Recognition of a Neodiprion UXT homolog by a nanobody

The target was the protein UXT homolog from Neodiprion, or possibly one domain of it. Its site combined a helical face, bearing hydrophobic and basic side chains, with neighbouring strands and a loop. All structures and binding effects described here were computed, and none was measured.

Target sequence: MDPFIAKKVVQFETYVNEVLREDLRKLESKLNEKNLETAEYLQLKSTISTLQSMPSEANNGFKTKLDIGNNFYVQAVIEDSSMVLLDVGLGHFVEFTLDEAVVVINLRLKLLDRQVKNLREESAKTKAHIKLILMSIMELQGMK

Starting nanobody: EVQLVESGGGLVQAGGSLRLSCVASGIDIDDIFMAWYRQPPGNERDWVATIFLPLTVYADSVKGRFTVSRDNAKNTLYLQMNSLEPEDTATYYCWDEDNDIWGQGTLVTVSS

Predicted starting complex, target first:
Amino acid sequence: MDPFIAKKVVQFETYVNEVLREDLRKLESKLNEKNLETAEYLQLKSTISTLQSMPSEANNGFKTKLDIGNNFYVQAVIEDSSMVLLDVGLGHFVEFTLDEAVVVINLRLKLLDRQVKNLREESAKTKAHIKLILMSIMELQGMK
Amino acid sequence: EVQLVESGGGLVQAGGSLRLSCVASGIDIDDIFMAWYRQPPGNERDWVATIFLPLTVYADSVKGRFTVSRDNAKNTLYLQMNSLEPEDTATYYCWDEDNDIWGQGTLVTVSS
Repeated sequence: MDPFIAKKVVQFETYVNEVLREDLRKLESKLNEKNLETAEYLQLKSTISTLQSMPSEANNGFKTKLDIGNNFYVQAVIEDSSMVLLDVGLGHFVEFTLDEAVVVINLRLKLLDRQVKNLREESAKTKAHIKLILMSIMELQGMK
Repeated sequence: EVQLVESGGGLVQAGGSLRLSCVASGIDIDDIFMAWYRQPPGNERDWVATIFLPLTVYADSVKGRFTVSRDNAKNTLYLQMNSLEPEDTATYYCWDEDNDIWGQGTLVTVSS
């Protein structure tokens, strides 16, 4: 093998393995976090829908923990099941009625959907870049 | 590219009023989550208010004194601050949650 070609192959392999595959791992980790957060908000929305349909005398209060992602937990002590604490940015929680909470959750889901779409786009670009470099390595090594 | 620029800060006497502006470029402010934060000298950033249509929520320390509004034609978020107290002294920042972008901040000093 030409020593010049062998050096280029090593450079391409290093870039793929140390830069592009690491970038992809970070993107996929972030995407997983956003998907888990989305699932938690969908579950919360379902729980709120159930609470909204309950007769008022059945609202005797209970404790629950709700994992909203990234190991964050919302503990609600609900004496009459009429209020829920939600994050309004960077870990600042505000109390909402059930009707208000549905509005906030739907807005959070819209934001998460946009973030997931952007992360999927970047992941696809990174995967394509890796594929092109691997094909270039195969060509440099005389493989068809 | 998203950019936020705050303005309107300055020196004001206790009991006075100021209106801060946050001019956005590269986004439309009417369909994103935005917030006001403040950083008192030597302290961490504190939450002031969040606007996410159609709701606006405020920190307890500013309720009834501060009001957030939008001017969509100017692509500008406002913070109207009334009945200012020395404890309101801070650098005020606007924040776009979707893009995780902060402005440079504008200093508000409230003298007693």

Residues are numbered sequentially along each chain, without an antibody numbering scheme. All mutations were in the nanobody, and each mutant was made from and compared with the best design so far, called the working design.

1. In CDR2, Phe52 was changed to Leu and Val57 to Ile. Phe52 had rested against target Val88, Phe96, Val104 and Leu107, and Val57 against target Val88, Val94 and Phe96. Predicted affinity improved, and the mutant became the working design. Leu52 lay against target Arg108, Ile57 retained target Val94 and Phe96, and binder Phe33 and Leu55 reached target Leu111 and Leu107, respectively. The smaller residue at 52 may have let the loops settle closer to the helix.

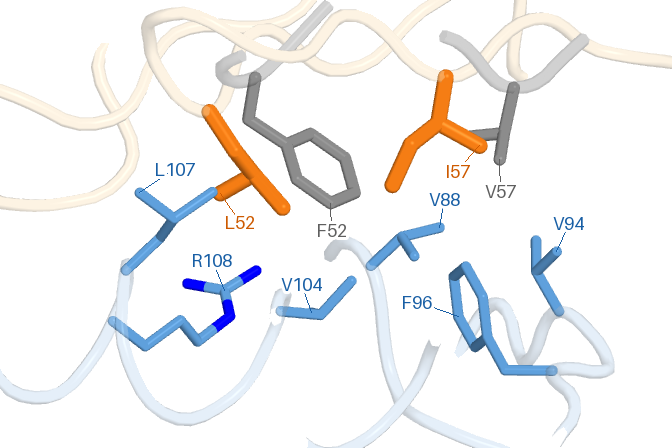
Phe52 to Leu and Val57 to Ile near target Val88, Phe96 and Arg108, with old side chains gray, new ones orange and target residues blue. Each close-up shows one of several predicted models, with close polar atoms joined by dashes; the text counts only contacts that most of the models share.

2. Leu55 to Thr (CDR2) was paired with Glu97 to Val (CDR3). Leu55 had contacted target Leu107, and Glu97 had formed a salt bridge with target Arg108. The mutant's predicted affinity decreased. No reliable pose emerged, and either a shorter side chain at 55 or a nonpolar one at 97 could have been responsible.

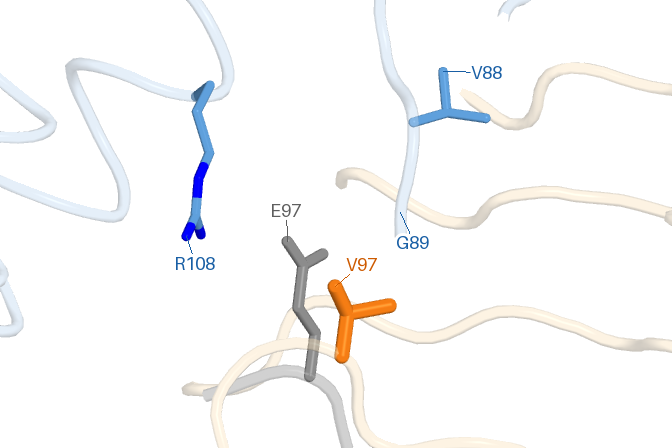
Glu97 to Val near target Val88, Gly89 and Arg108.

3. Asp31 to Glu (CDR1) accompanied Ile57 to Asn. Asp31 had paired with target Arg114, while Ile57 had covered target Val94 and Phe96. The predicted result was a large setback, and the complex could not be modelled with confidence. Glu preserved the charge, so suspicion fell more on placing a polar amide against hydrophobic strand residues.

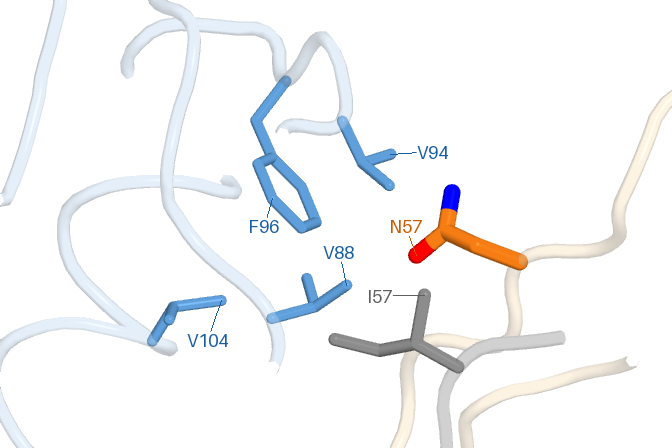
Ile57 to Asn near target Val94 and Phe96.

4. Ile32 in CDR1, which grazed target Leu111 and Gln115, became Asn, and Glu97, the partner of target Arg108, became Phe. The mutant looked like a far worse binder in the prediction. Its placement was uncertain, leaving the cause open, although this was the second unfavourable mutant with a hydrophobic residue at 97.

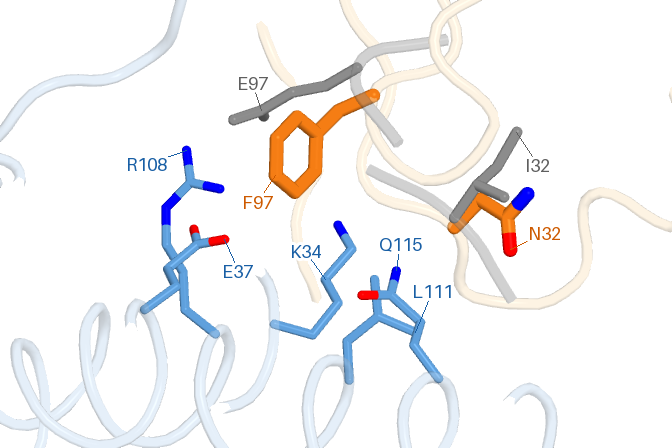
Glu97 to Phe and Ile32 to Asn, laid onto the earlier design's pose, near target Arg108, Leu111 and Gln115.

5. Phe33 to Gln (CDR1) was combined with Thr50 to Arg (CDR2). Phe33 had leaned on target Arg108 and Leu111, and Thr50 had nestled against target Val88, hydrogen bonding to its backbone. Computed affinity was greatly reduced, with no dependable pose. A long, charged arginine may not have fitted where threonine met the strand.

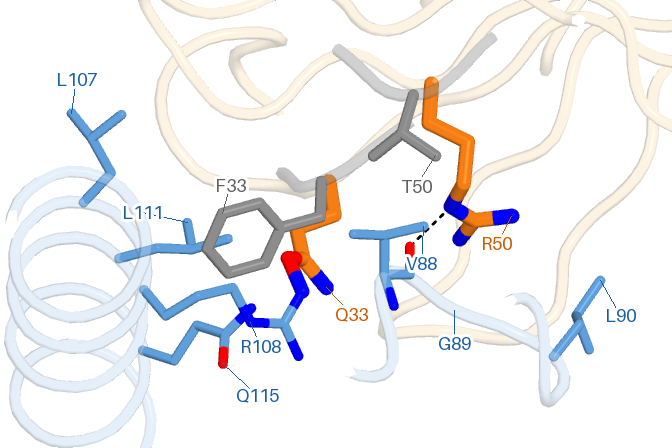
Phe33 to Gln and Thr50 to Arg near target Val88, Arg108 and Leu111.

6. Phe33 to Gln was next paired with Ile32 to Tyr, replacing the ring on target Arg108 and Leu111 and the light touch on target Leu111 and Gln115. The mutant's predicted affinity increased, and both mutations were kept. Tyr32 lay against target Gln115, while Gln33 made only slight contacts. Binder Asp98 took over the salt bridge to target Arg108 from Glu97. Gln33 was thus tolerated here, suggesting that Arg50 had caused the preceding setback.

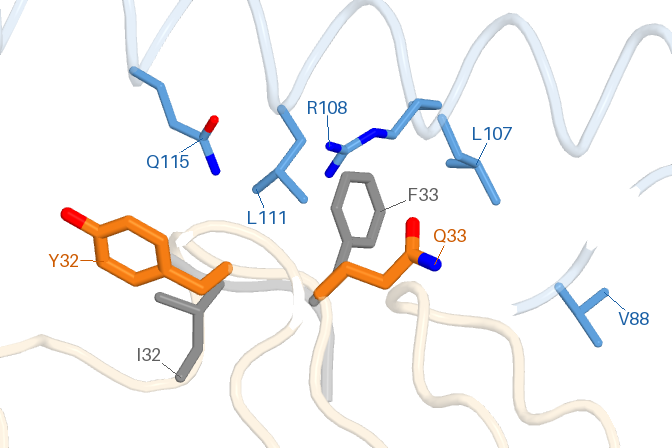
Phe33 to Gln and Ile32 to Tyr near target Arg108, Leu111 and Gln115.

7. Asp30 to Gln (CDR1) came with Glu97 to Arg. The backbone of Asp30 had hydrogen bonded to target Arg114, and Glu97 by now only brushed target Gly89. The prediction was an improvement, and the mutant became the working design. Gln30 grazed target Leu111, Arg97 sat near the like charge of target Arg108, and binder Thr50 lost its backbone bond. Binder Gln33 gained a hydrogen bond to target Arg108, but the contacts did not clearly explain the gain.

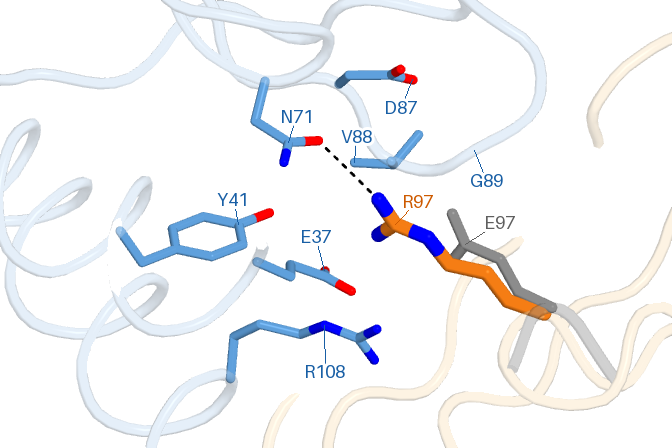
Glu97 to Arg near target Glu37, Asp87 and Arg108.

8. Gln33 to Glu was combined with Ile57 to Asn. Gln33 had hydrogen bonded to target Arg108 and the Val88 backbone, and Ile57 had contacted target Phe96. The modelled mutant looked like a much poorer binder. Glu33 formed a salt bridge with target Arg108 and Asn57 still met target Phe96, but binder Thr50, Leu52 and Trp95 each lost packing. Glutamate could not donate the backbone hydrogen bond, and Asn57 was again a plausible liability.

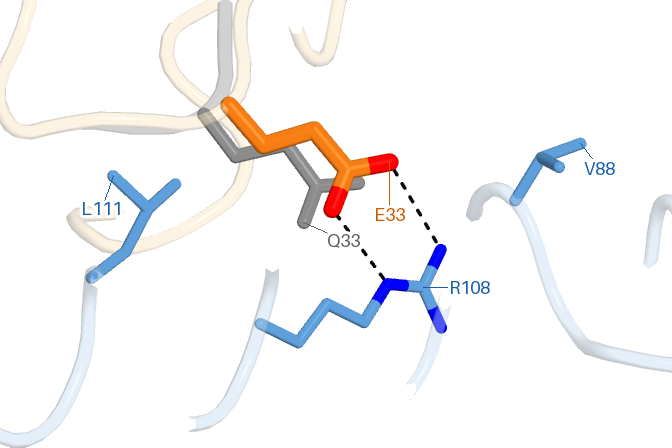
Gln33 to Glu near target Val88 and Arg108.

9. Leu55, lying on target Leu107, became Glu, and Arg97, close to target Arg108, became Gln. Predicted affinity was essentially unchanged, and the working design stayed as it was. Glu55 still contacted target Leu107, presumably through its methylene groups, and Gln97 skimmed target Val88 and Gly89. Unless the two effects cancelled, neither a leucine at 55 nor a positive charge at 97 was essential.

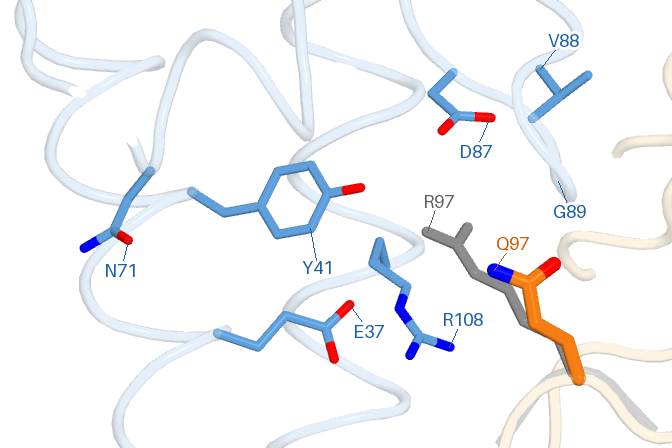
Arg97 to Gln near target Val88, Gly89 and Arg108.

10. Gln30 to Ser was paired with Tyr32 to Leu. Gln30 had scarcely reached target Leu111, whereas Tyr32 had rested on target Gln115. The mutant's expected affinity decreased. Ser30 made a backbone hydrogen bond to target Arg114, but Leu32 only grazed target Leu111 and Gln115, and several CDR2 contacts were lost. A flat ring probably covered the glutamine better than a branched chain.

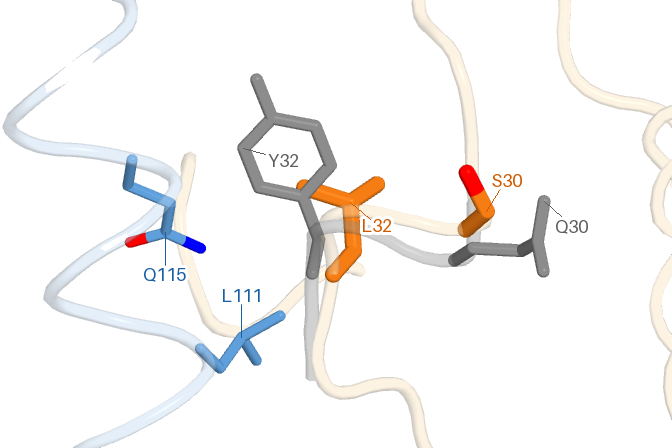
Gln30 to Ser and Tyr32 to Leu near target Leu111 and Gln115.

11. In CDR3, Asp98 was changed to Trp and Asn99 to Tyr. Asp98 had bridged target Lys34 and Arg108 and hydrogen bonded to target Gln115, while Asn99 lightly touched target Lys30. The calculation indicated a severe setback and gave no trustworthy pose. Losing a carboxylate between two positive charges was the likely cause, though two bulky rings may also have crowded the site.

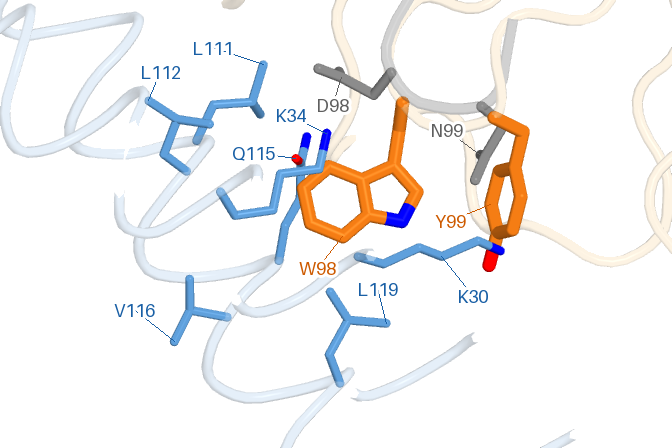
Asp98 to Trp and Asn99 to Tyr, laid onto the earlier design's pose, near target Lys30, Lys34 and Gln115.

12. Tyr32 to Phe accompanied Pro54 to Thr (CDR2). The old residues had contacted target Gln115 and Leu107, respectively. The mutant looked like a better binder in the model and became the working design. Phe32 stayed on target Gln115, so the hydroxyl appeared dispensable. Thr54 hardly met the target, but binder Leu53 now lay across target Leu107, Lys110 and Leu111, perhaps because removing proline let the loop rearrange.

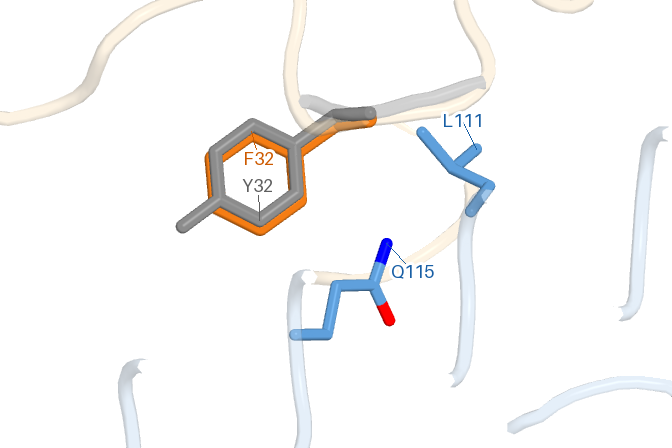
Tyr32 to Phe near target Leu111 and Gln115.

13. Gln33 to Met was combined with Leu55 to Pro. Gln33 had hydrogen bonded to target Arg108, and Leu55 had covered target Val104 and Leu107. Predicted affinity was sharply reduced. Met33 lay against target Val88 and Arg108 without the hydrogen bond, and Pro55 retained only target Leu107. Either loss, or proline's constraint on the backbone, could have contributed.

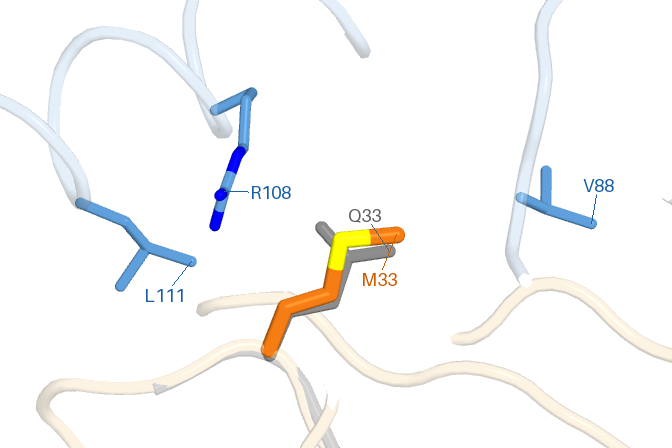
Gln33 to Met near target Val88 and Arg108.

14. Leu53 to Phe came with Asp98 to Arg. Leu53 had spanned target Leu107, Lys110 and Leu111, and Asp98 had engaged target Lys34, Arg108 and Gln115. The mutant's computed affinity decreased steeply, and its pose was unresolved. Reversing the charge probably turned two attractions into repulsions, although an effect of Phe53 could not be excluded.

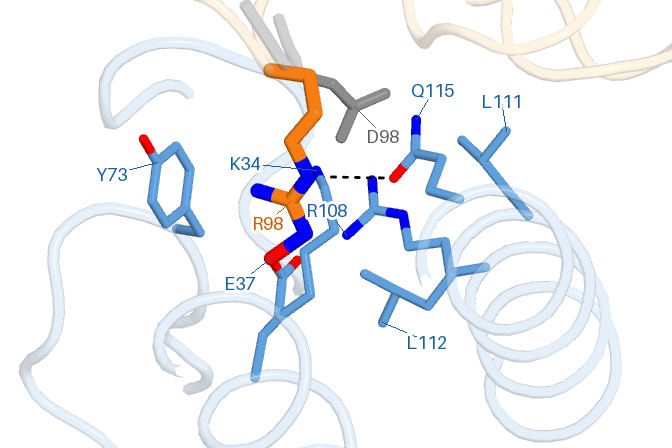
Asp98 to Arg near target Lys34, Glu37, Arg108 and Gln115.

15. Leu52 to Met was paired with Leu55 to Gly. Leu52 had contacted target Leu107, Arg108 and Leu111, and Leu55 target Val104 and Leu107. The predicted outcome was a setback. Met52 no longer reached target Leu111, Gly55 scarcely touched target Leu107, and binder Phe32 and Asp98 lost their packing on target Gln115. Thinner coverage of the helix was the likely reason.

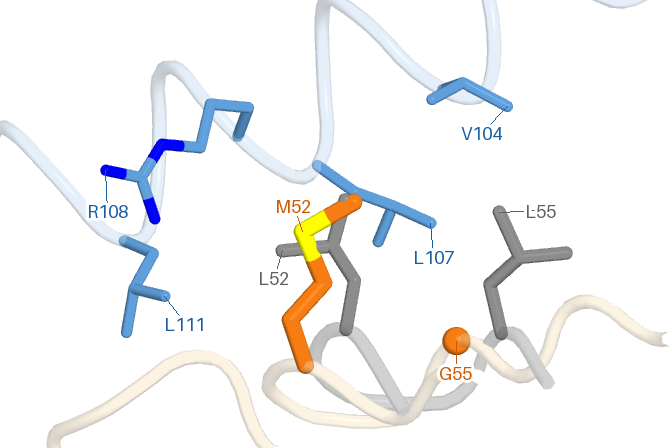
Leu52 to Met and Leu55 to Gly near target Val104, Leu107 and Leu111.

The best design overall was mutant 12, carrying Gln30, Phe32, Gln33, Leu52, Thr54, Ile57 and Arg97. It had a confidently modelled interface and was predicted to bind far better than the starting nanobody.

Final nanobody: EVQLVESGGGLVQAGGSLRLSCVASGIDIQDFQMAWYRQPPGNERDWVATILLTLTIYADSVKGRFTVSRDNAKNTLYLQMNSLEPEDTATYYCWDRDNDIWGQGTLVTVSS

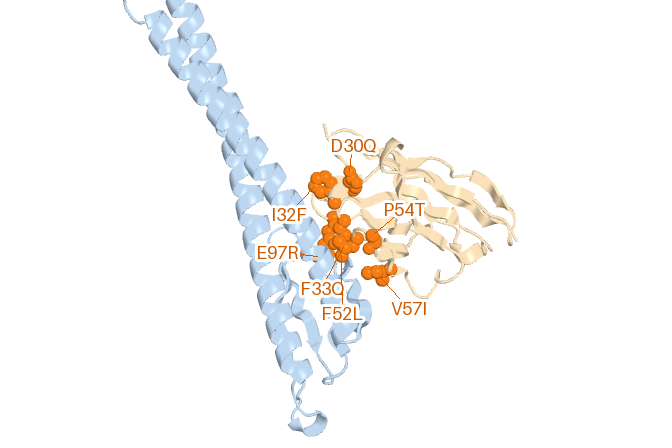
The final complex, with the target pale blue, the binder pale orange and side chains that differ from the start as orange spheres.

Because mutations came in pairs, the preferences of single positions remained inferences. The predictions favoured leucines at binder positions 52 and 53 over the helix around target Leu107 and Leu111, a long side chain at 55, and a hydrophobic one at 57 facing the strands. Framework Tyr37, Trp47 and Trp102, with Trp95 of CDR3, covered the target from Val88 to Val94, but were never varied. On the polar side, the predictions favoured Asp98 between target Lys34 and Arg108, Gln33 hydrogen bonding to target Arg108, and an aromatic ring at 32 on target Gln115, with binder Asp31 paired to target Arg114. Position 97 accepted polar residues of differing charge. They disfavoured mutants that replaced Asp98 or carried Arg at 50, Asn at 57, Glu or Met at 33, Val or Phe at 97, or Thr, Pro or Gly at 55.